The target is 6,7-dimethyl-8-ribityllumazine synthase from Protochlamydia amoebophila.

Target sequence: MKEYKGKLNISKARIGIVISRFNETITKNLLEGSLDELERYGISTQNLPVAWVPGAFEIPLIAKQMALSGEFDAIICLGAIIRGTTPHFDYVASQSAAGILNVSLEINLPVVFGILTTDTVEQAMERSGVKMGNKGREAVQTAIEMIDLTDQLSLLRNHPHSSTANNTSVCK

Starting nanobody, numbered sequentially along the chain: QLQLVESGGGLVQAGGSMRLSCAASGSVLNLEMGWHRQAPGKQRELVAAIIREHTEYDDSVKGRFTISRDNTKNTVYLQMNSLKVEDTAVYYCARASATRGLFDYWGQGTQVTVSS

Modelled complex:
């Protein structure tokens, strides 16, 4: 059995962030969690690109433009979508998630879904650094793991099959 | 535009050692870099690749060749030890596209000749 697992040990990753302004008090908390977690991995945030968009629906377009630049190893998408009394919540949440997935698959690059989709403001606050962790911090961990995993698979993709058969399980 | 310049090739006796260098005109720190070789009458083949802290080698050179990177000089190296006549080839440095996973920038190549 050959297993490929991303490790949380990369300190040289190029990260871009797309963040929605809607529910800004919550999304600023997500951003703070992401920036702190990046610094804990040794990834400087001093010149880290952060793009602000009006709402979650606008995230996929800007994530795609950042991904197409070729300047990033992963894109982190941060936002907060809180259920109201209309079906608008379901539509924005599903289309934002689908858009982010489509960008990731089209560009072949980790584009991380760090968007809170909750029934209440209180639930969103709890997951943005109050008592249920911080989704922005978790998004960084996901980005780092996915970068390392895709690095390993990139090397496998570029190696002849017969010459890699016994050594594809070694991650060094 | 990125440019890659190989150096360090030449003539060496079997069992000897040689280090190839690939100087880049810009940052390649977070990109997949590889050394390829093409022997007379053969297809170009990947010899070694590096991305961040991960490396991979062709079975024919494993244990004898080492790929490395100097981030301060934007330079990738191939240390070749215990050279064999079969290692005779033109060696090319290449960079994979960040968004495609294909090698899309190539150097001019450097000749390595191993004599018996």
């Amino acid at each position: 059995m050959k297993e490929y697992k991303g490790k949380l040990n990369i300190s040289k990753a190029r990260i871009g962030i797309v963040i929605s302004r809607f529910n800004e008090t919550i999304t600023k908390n997500l951003l703070e969690g992401s920036l702190d977690e990046l610094e804990r991995y040794g990834i400087s945030t001093q010149n880290l690109p952060v793009a602000w968009v009006p709402g979650a629906f606008e995230i996929p377009l800007i994530a795609k433009q950042m991904a197409l630049s070729g300047e990033f190893d992963a894109i982190i998408c941060l936002g907060a979508i809180i259920r109201g009394t209309t079906p608008h919540f379901d539509y924005v949440a599903s289309q934002s998630a689908a858009g982010i997935l489509n960008v990731s698959l089209e560009i072949n690059l980790p584009v991380v879904f760090g968007i809170l989709t909750t029934d209440t403001v209180e639930q969103a606050m709890e997951r943005s650094g109050v008592k249920m962790g911080n989704k922005g911090r978790e998004a960084v961990q996901t980005a780092i793991e996915m970068i390392d995993l895709t690095d390993q698979l990139s090397l496998l993709r570029n190696h002849p099959h017969s010459s890699t058969a016994n050594n594809t399980s070694v991650c060094k | 535009q990125l440019q890659l310049v190989e150096s360090g090739g030449g003539l060496v006796q079997a069992g000897g050692s040689m280090r190839l260098s690939c100087a880049a005109s810009g940052s390649v720190l977070n990109l997949e870099m590889g050394w390829h070789r093409q022997a007379p009458g053969k297809q170009r083949e990947l010899v070694a690749a590096i991305i961040r802290e991960h490396t991979e080698y062709d079975d024919s050179v494993k244990g004898r060749f080492t790929i490395s990177r100097d981030n301060t000089k934007n330079t990738v190296y191939l240390q070749m030890n215990s050279l064999k006549v079969e290692d005779t080839a033109v060696y090319y440095c290449a960079r994979a596209s960040a968004t495609r996973g294909l090698f899309d920038y190539w150097g001019q190549g450097t000749q390595v000749t191993v004599s018996s």

All structures and binding effects described here are computed predictions, and none has been measured.

## Round 1: L31→Y

L31, in the binder's CDR1, has no stable contact with the target. The L31→Y variant is flagged as probably tighter than the start in the prediction, and becomes the running best.

The binder shifts, and Y31 grazes target R14 and G70, while binder E53 moves away from the like charge of target D148. The gain may come from tyrosine's longer reach, the eased repulsion, or both.

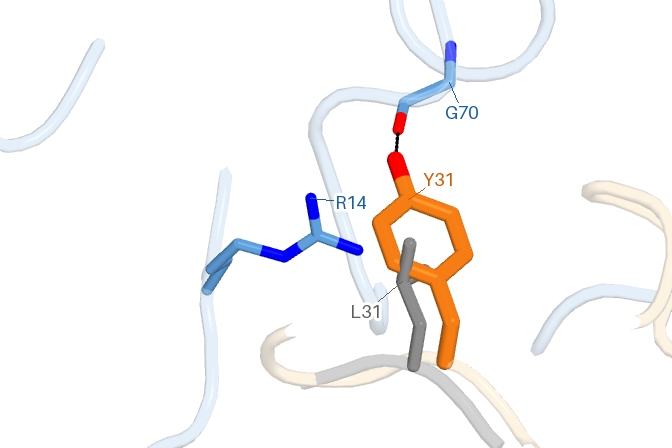
L31→Y beside target R14 and G70, with the old side chain gray, the new one orange and target residues blue. In every panel, a dashed line is a polar contact in that particular model; the text counts only contacts that most of the models share.

## Round 2: I51→Y + H54→N + R100→L

In CDR2, I51 rests against target D151 and L155, and H54 hydrogen-bonds to target D148 and lies against Q152. R100, in CDR3, only brushes target R157. With these three mutations, predicted affinity falls steeply, and the set is dropped.

No reliable pose emerges. A bulky ring at 51 or a shorter side chain at 54 could spoil the fit to the target helix, but neither is tested alone.

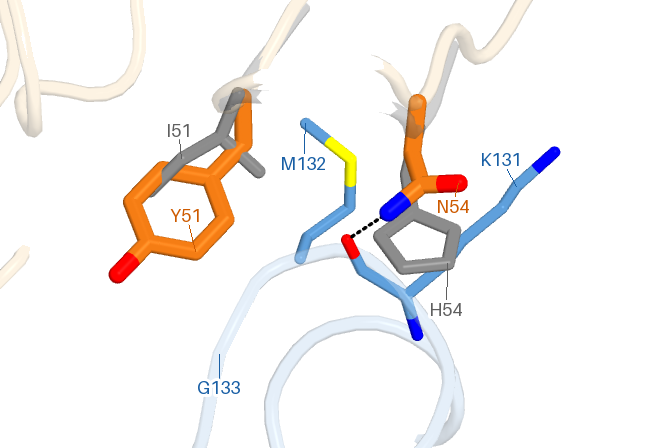
H54→N and I51→Y, with the old binder laid onto the new pose and target K131, M132 and G133 drawn.

## Round 3: N30→F + E32→Y + H54→T

N30 lies against target R14, E32 hydrogen-bonds to target S154 and N158, and H54 to target D148. When all three are replaced, modelled affinity probably decreases, so the running best stands.

F30 spreads over target K12, A13 and R14, and Y32 still bonds to S154 and N158. T54 touches target Q152 and L155 but lacks the D148 bond. That loss, with reduced packing by binder I51 and F103, may outweigh the additions.

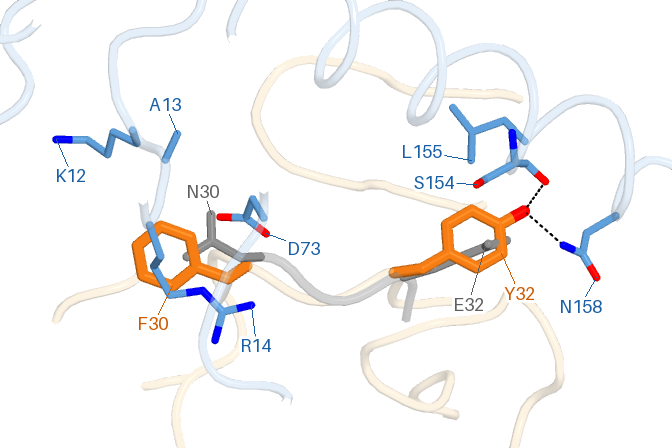
E32→Y and N30→F with target K12, A13, R14, D73, S154, L155 and N158.

## Round 4: I51→E + G101→Q

I51 sits on target D151 and L155, while G101 in CDR3 skims target R157 and N158. This pair is predicted to underperform the running best by a wide margin and is discarded.

The binder cannot be placed with confidence. A carboxylate at 51 would face an aspartate and a leucine, plausibly trading hydrophobic contact for repulsion, although Q101 may contribute.

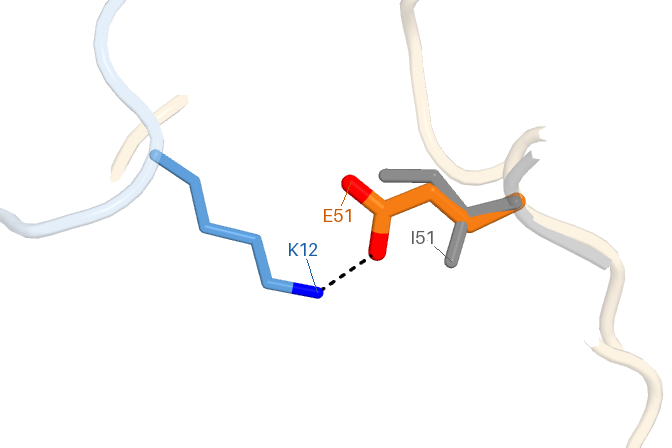
I51→E, with the old binder laid onto the new pose and target K12 drawn.

## Round 5: T99→D

T99, in CDR3, makes glancing contact with target I107 and N108. According to the structural model, T99→D decreases binding, and threonine stays.

D99 finds no lasting partner. In the shifted pose, binder E53 again approaches target D148, and binder F103 leaves target N158. A charged group is probably a poor neighbour for the nonpolar I107.

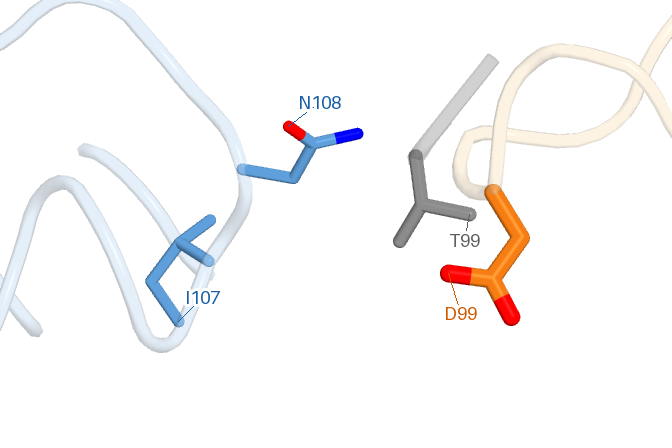
T99→D with target I107 and N108.

## Round 6: Y31→Q

Y31, carried from round 1, lightly touches target R14 and G70. The prediction flags Y31→Q as looser than the running best, so tyrosine is retained.

Q31 reaches only R14. The repulsion between binder E53 and target D148 returns, and target N158 loses its bond to binder E32 and its packing with F103. Since both leucine and glutamine fare worse, the ring may help set the binder's orientation.

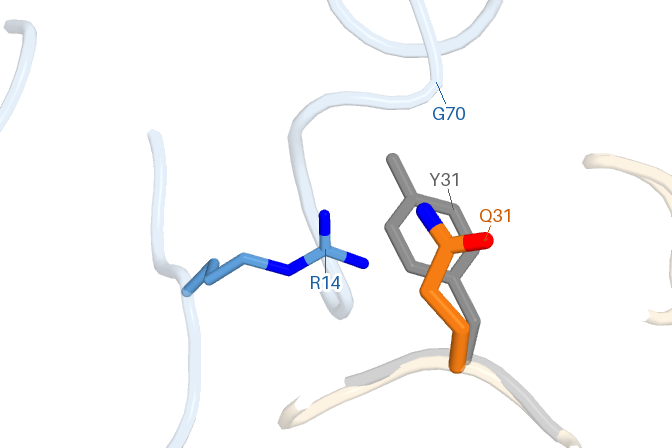
Y31→Q with target R14 and G70.

## Round 7: N30→K

The neutral amide of binder N30 lies against target R14. With lysine in its place, computed affinity falls, and the mutation is not kept.

There is no dependable pose to inspect. Repulsion is a reasonable guess, because the new positive charge would sit near target R14 and K12.

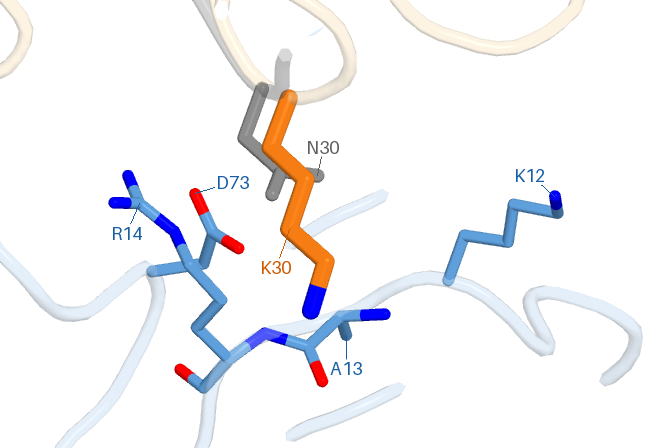
N30→K with target K12, A13, R14 and D73.

## Round 8: N30→D + Y57→T

N30 contacts target R14, and Y57 in CDR2 grazes target H159 and S162. With both mutations, affinity is expected to decrease, and neither is carried forward.

T57 just reaches H159. D30 still meets R14 but lies near the like charge of target D73, and the shifted binder loses the bond from E32 to target S154. Together with round 7, this suggests that the mixed charges around position 30 suit a neutral residue, though T57 may share the blame.

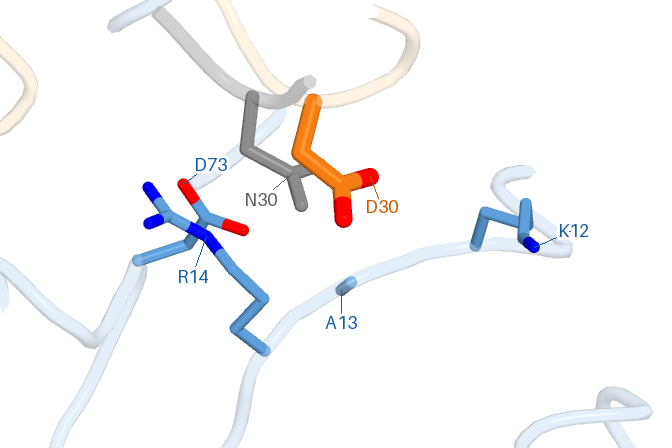
N30→D with target K12, A13, R14 and D73.

## Round 9: E32→T + G101→E

E32 bonds to target S154 and N158 and leans on L155, while G101 skims target R157 and N158. The pair roughly matches the running best in the prediction and is not adopted.

T32 keeps only the S154 bond. E101 makes a backbone hydrogen bond with target R157 and another bond to S169. Gains and losses may cancel as the pose adjusts.

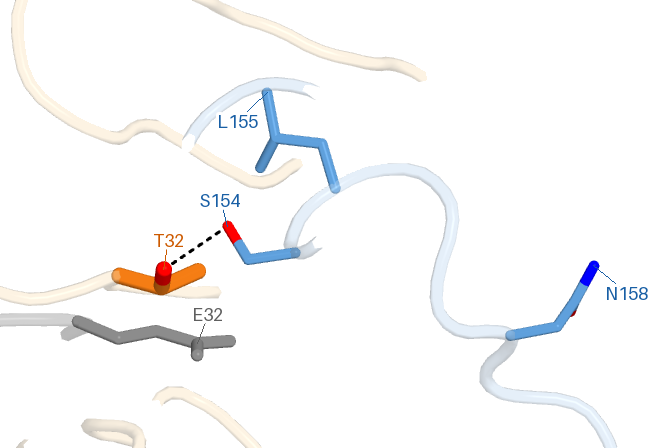
E32→T with target S154, L155 and N158.

## Round 10: A98→K + F103→L

In CDR3, A98 has no consistent target contact, and F103 rests on target N158. According to the structural model, the two mutations increase binding, and both enter the running best.

In a shifted pose, K98 forms a salt bridge with target D73 and lies along G70 and L109, despite the nearby positive R14. L103 hardly reaches N158, while binder T99 settles against target I107. Lysine's reach and charge offer the likelier explanation, but the two mutations are not separated.

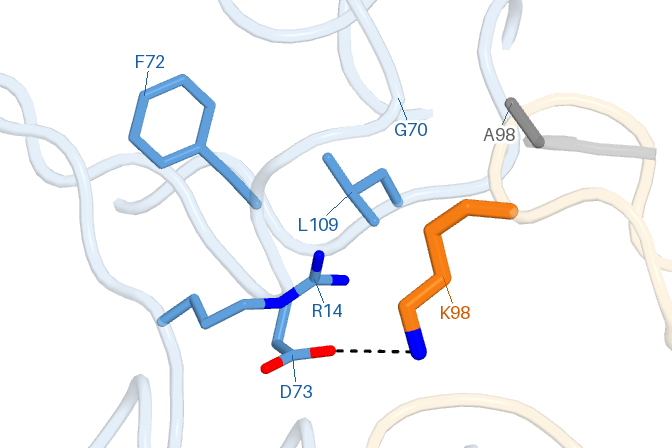
A98→K with target R14, G70, F72, D73 and L109.

## Round 11: I50→Y

I50, in CDR2, has only marginal contact with target L155. In the prediction, I50→Y is about indistinguishable from the running best, which keeps isoleucine.

Y50 is just as peripheral. The binder moves, gaining bonds to target H159 and N166 while giving up CDR1 contacts with target K12, R14 and G70. The larger ring apparently adds little of its own.

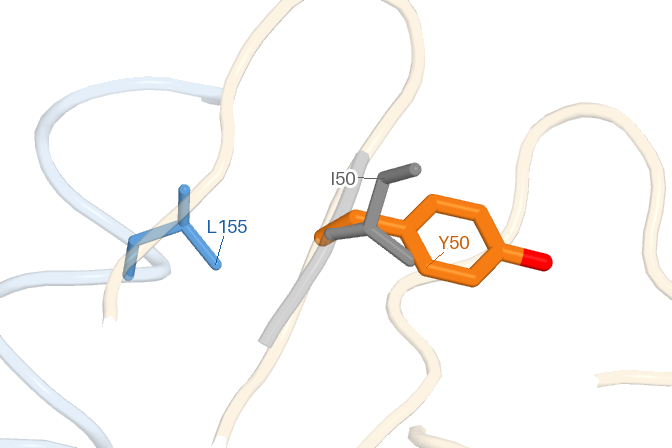
I50→Y with target L155.

## Round 12: K98→R

K98 pairs with target D73 and contacts G70 and L109. When the binder carries arginine instead, predicted affinity holds steady, and lysine remains.

R98 lacks the salt bridge and is still near target R14, but it lies on target I107 and L109 and makes a backbone hydrogen bond with N108. The D73 pairing thus seems replaceable by other contacts.

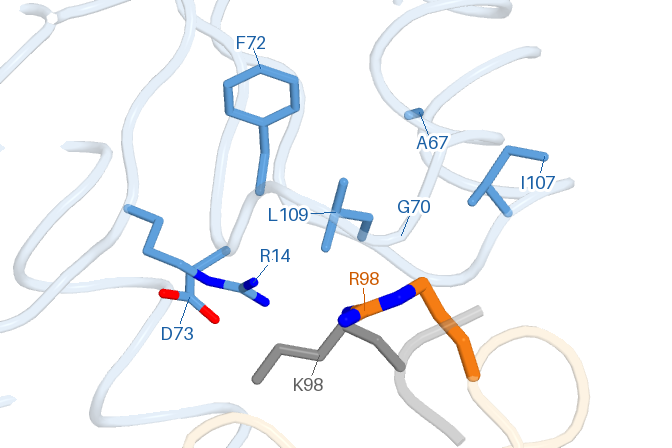
K98→R with target R14, G70, D73, I107 and L109 among the residues drawn.

## Round 13: E32→V + T55→I + E56→Y

All three binder residues border target L155: E32 and E56 press against it, and T55 brushes it. E32 also bonds to target S154 and N158. With these mutations, affinity is expected to increase greatly, and all three join the running best.

Y56 rests on L155, while V32 and I55 touch it only lightly. As the pose shifts, binder K98 leaves target D73 and R14, forms a salt bridge with D151, and hydrogen-bonds to target N108, T150 and the I147 backbone. Less polar surroundings probably suit L155, and shedding two carboxylates may ease the approach to an acidic helix. No single mutation can be credited.

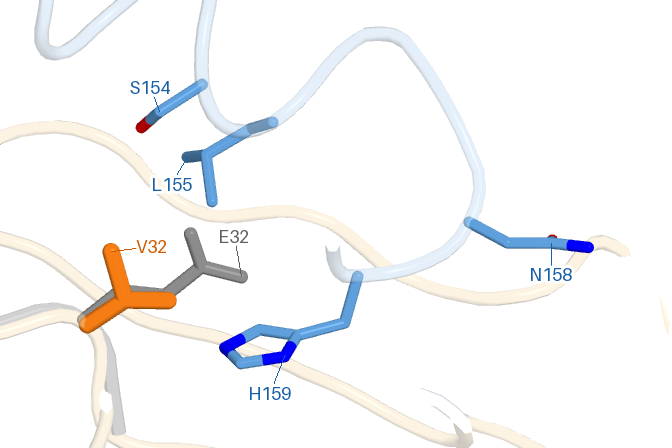
E32→V with target S154, L155, N158 and H159.

## Round 14: K98→H

K98 now links target N108 to the helix bearing I147, T150, D151 and S154. The histidine variant is computed to underperform the running best and is set aside.

H98 holds no stable contact, and binder Y31 loses the hydrogen bonds it has by now formed with target R14 and G70. Shorter and mostly uncharged, histidine probably cannot reproduce lysine's interactions and finds no substitutes.

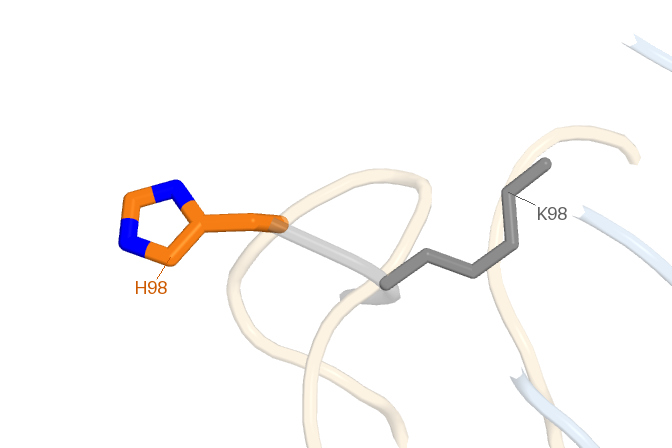
K98→H, with the old binder laid onto the new pose and no target residue near enough to draw.

## Round 15: L29→N

L29, in CDR1, leans on target K12. According to the structural model, L29→N leaves binding essentially unaffected, and leucine is kept.

N29 only grazes K12. Binder R52 and H54 gain packing on target I10 and D148 respectively, while binder Y31 and R100 lose hydrogen bonds. The leucine contact appears to be minor or readily offset.

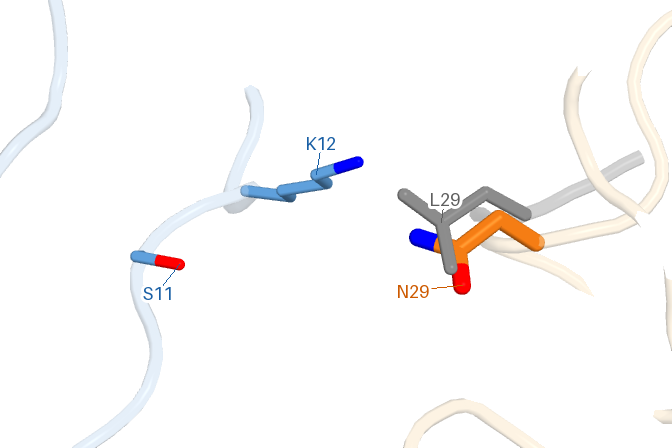
L29→N with target S11 and K12.

## Round 16: A96→R

A96, early in CDR3, sits against target H161. The prediction flags A96→R as tighter than the running best, which it replaces.

R96 hydrogen-bonds to the backbone of target S154, although it comes near the positive R157. Binder H54 closes onto target D148 as E53 withdraws from it. The new bond and the adjusted pose seem to outweigh the added repulsion.

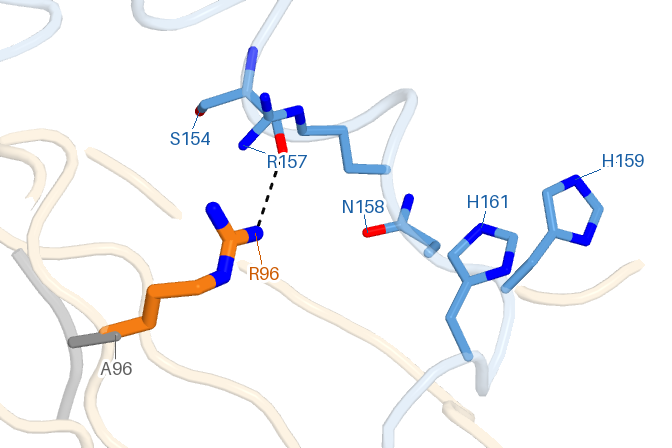
A96→R with target S154, R157, N158, H159 and H161.

## Round 17: N30→W + R96→T + K98→N

N30 contacts target R14 and bonds to D73, R96 bonds to target S154, and K98 holds its network around target D151. Through all three mutations, modelled affinity holds about steady, and the running best is unchanged.

W30 covers target K12, A13 and R14, and T96 brushes target N158 and K172. N98 keeps the backbone bond with target N108 and adds a hydrogen bond to R157. Broader packing and relief of repulsion near R157 may compensate for the lost salt bridge, so positive charge at 96 and 98 appears not to be indispensable.

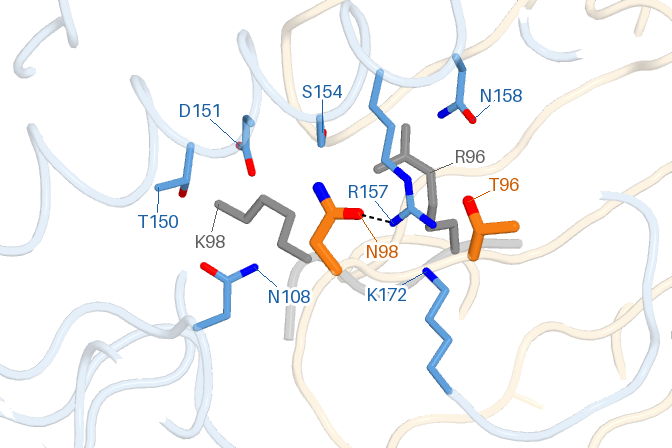
K98→N and R96→T with target N108, T150, D151, S154, R157, N158 and K172.

## What the predictions favor

The best design overall comes from round 16 and is predicted to bind far better than the start, with a confidently modelled interface. It carries L31→Y + E32→V + T55→I + E56→Y + A96→R + A98→K + F103→L.

Final sequence: QLQLVESGGGLVQAGGSMRLSCAASGSVLNYVMGWHRQAPGKQRELVAAIIREHIYYDDSVKGRFTISRDNTKNTVYLQMNSLKVEDTAVYYCARRSKTRGLLDYWGQGTQVTVSS

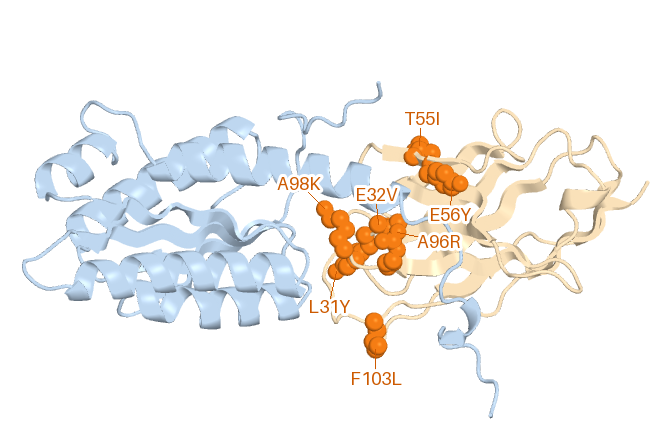
The final complex, with the target pale blue, the binder pale orange and side chains that differ from the start as orange spheres.

The predictions favor a binder that complements the target helix from I147 to L155. Its aspartates are met by basic or hydrogen-bonding binder residues, with R52 and K98 at target D151 and H54 at target D148. Target L155 is flanked by binder I51 and Y56, and a less acidic, more hydrophobic set at 32, 55 and 56 is favored as a group.

Around that core, the models prefer a neutral residue at binder position 30 and tyrosine at 31, facing target R14, G70 and D73. Arginine improves on alanine at 96, and binder R100 holds the target backbone from L105 to I107. Positions 29 and 50 tolerate the changes tried.

The predictions argue against charge at 30, aspartate at 99 and histidine at 98. On the less direct evidence of combined mutations, they also argue against tyrosine or glutamate at 51 and against giving up histidine at 54.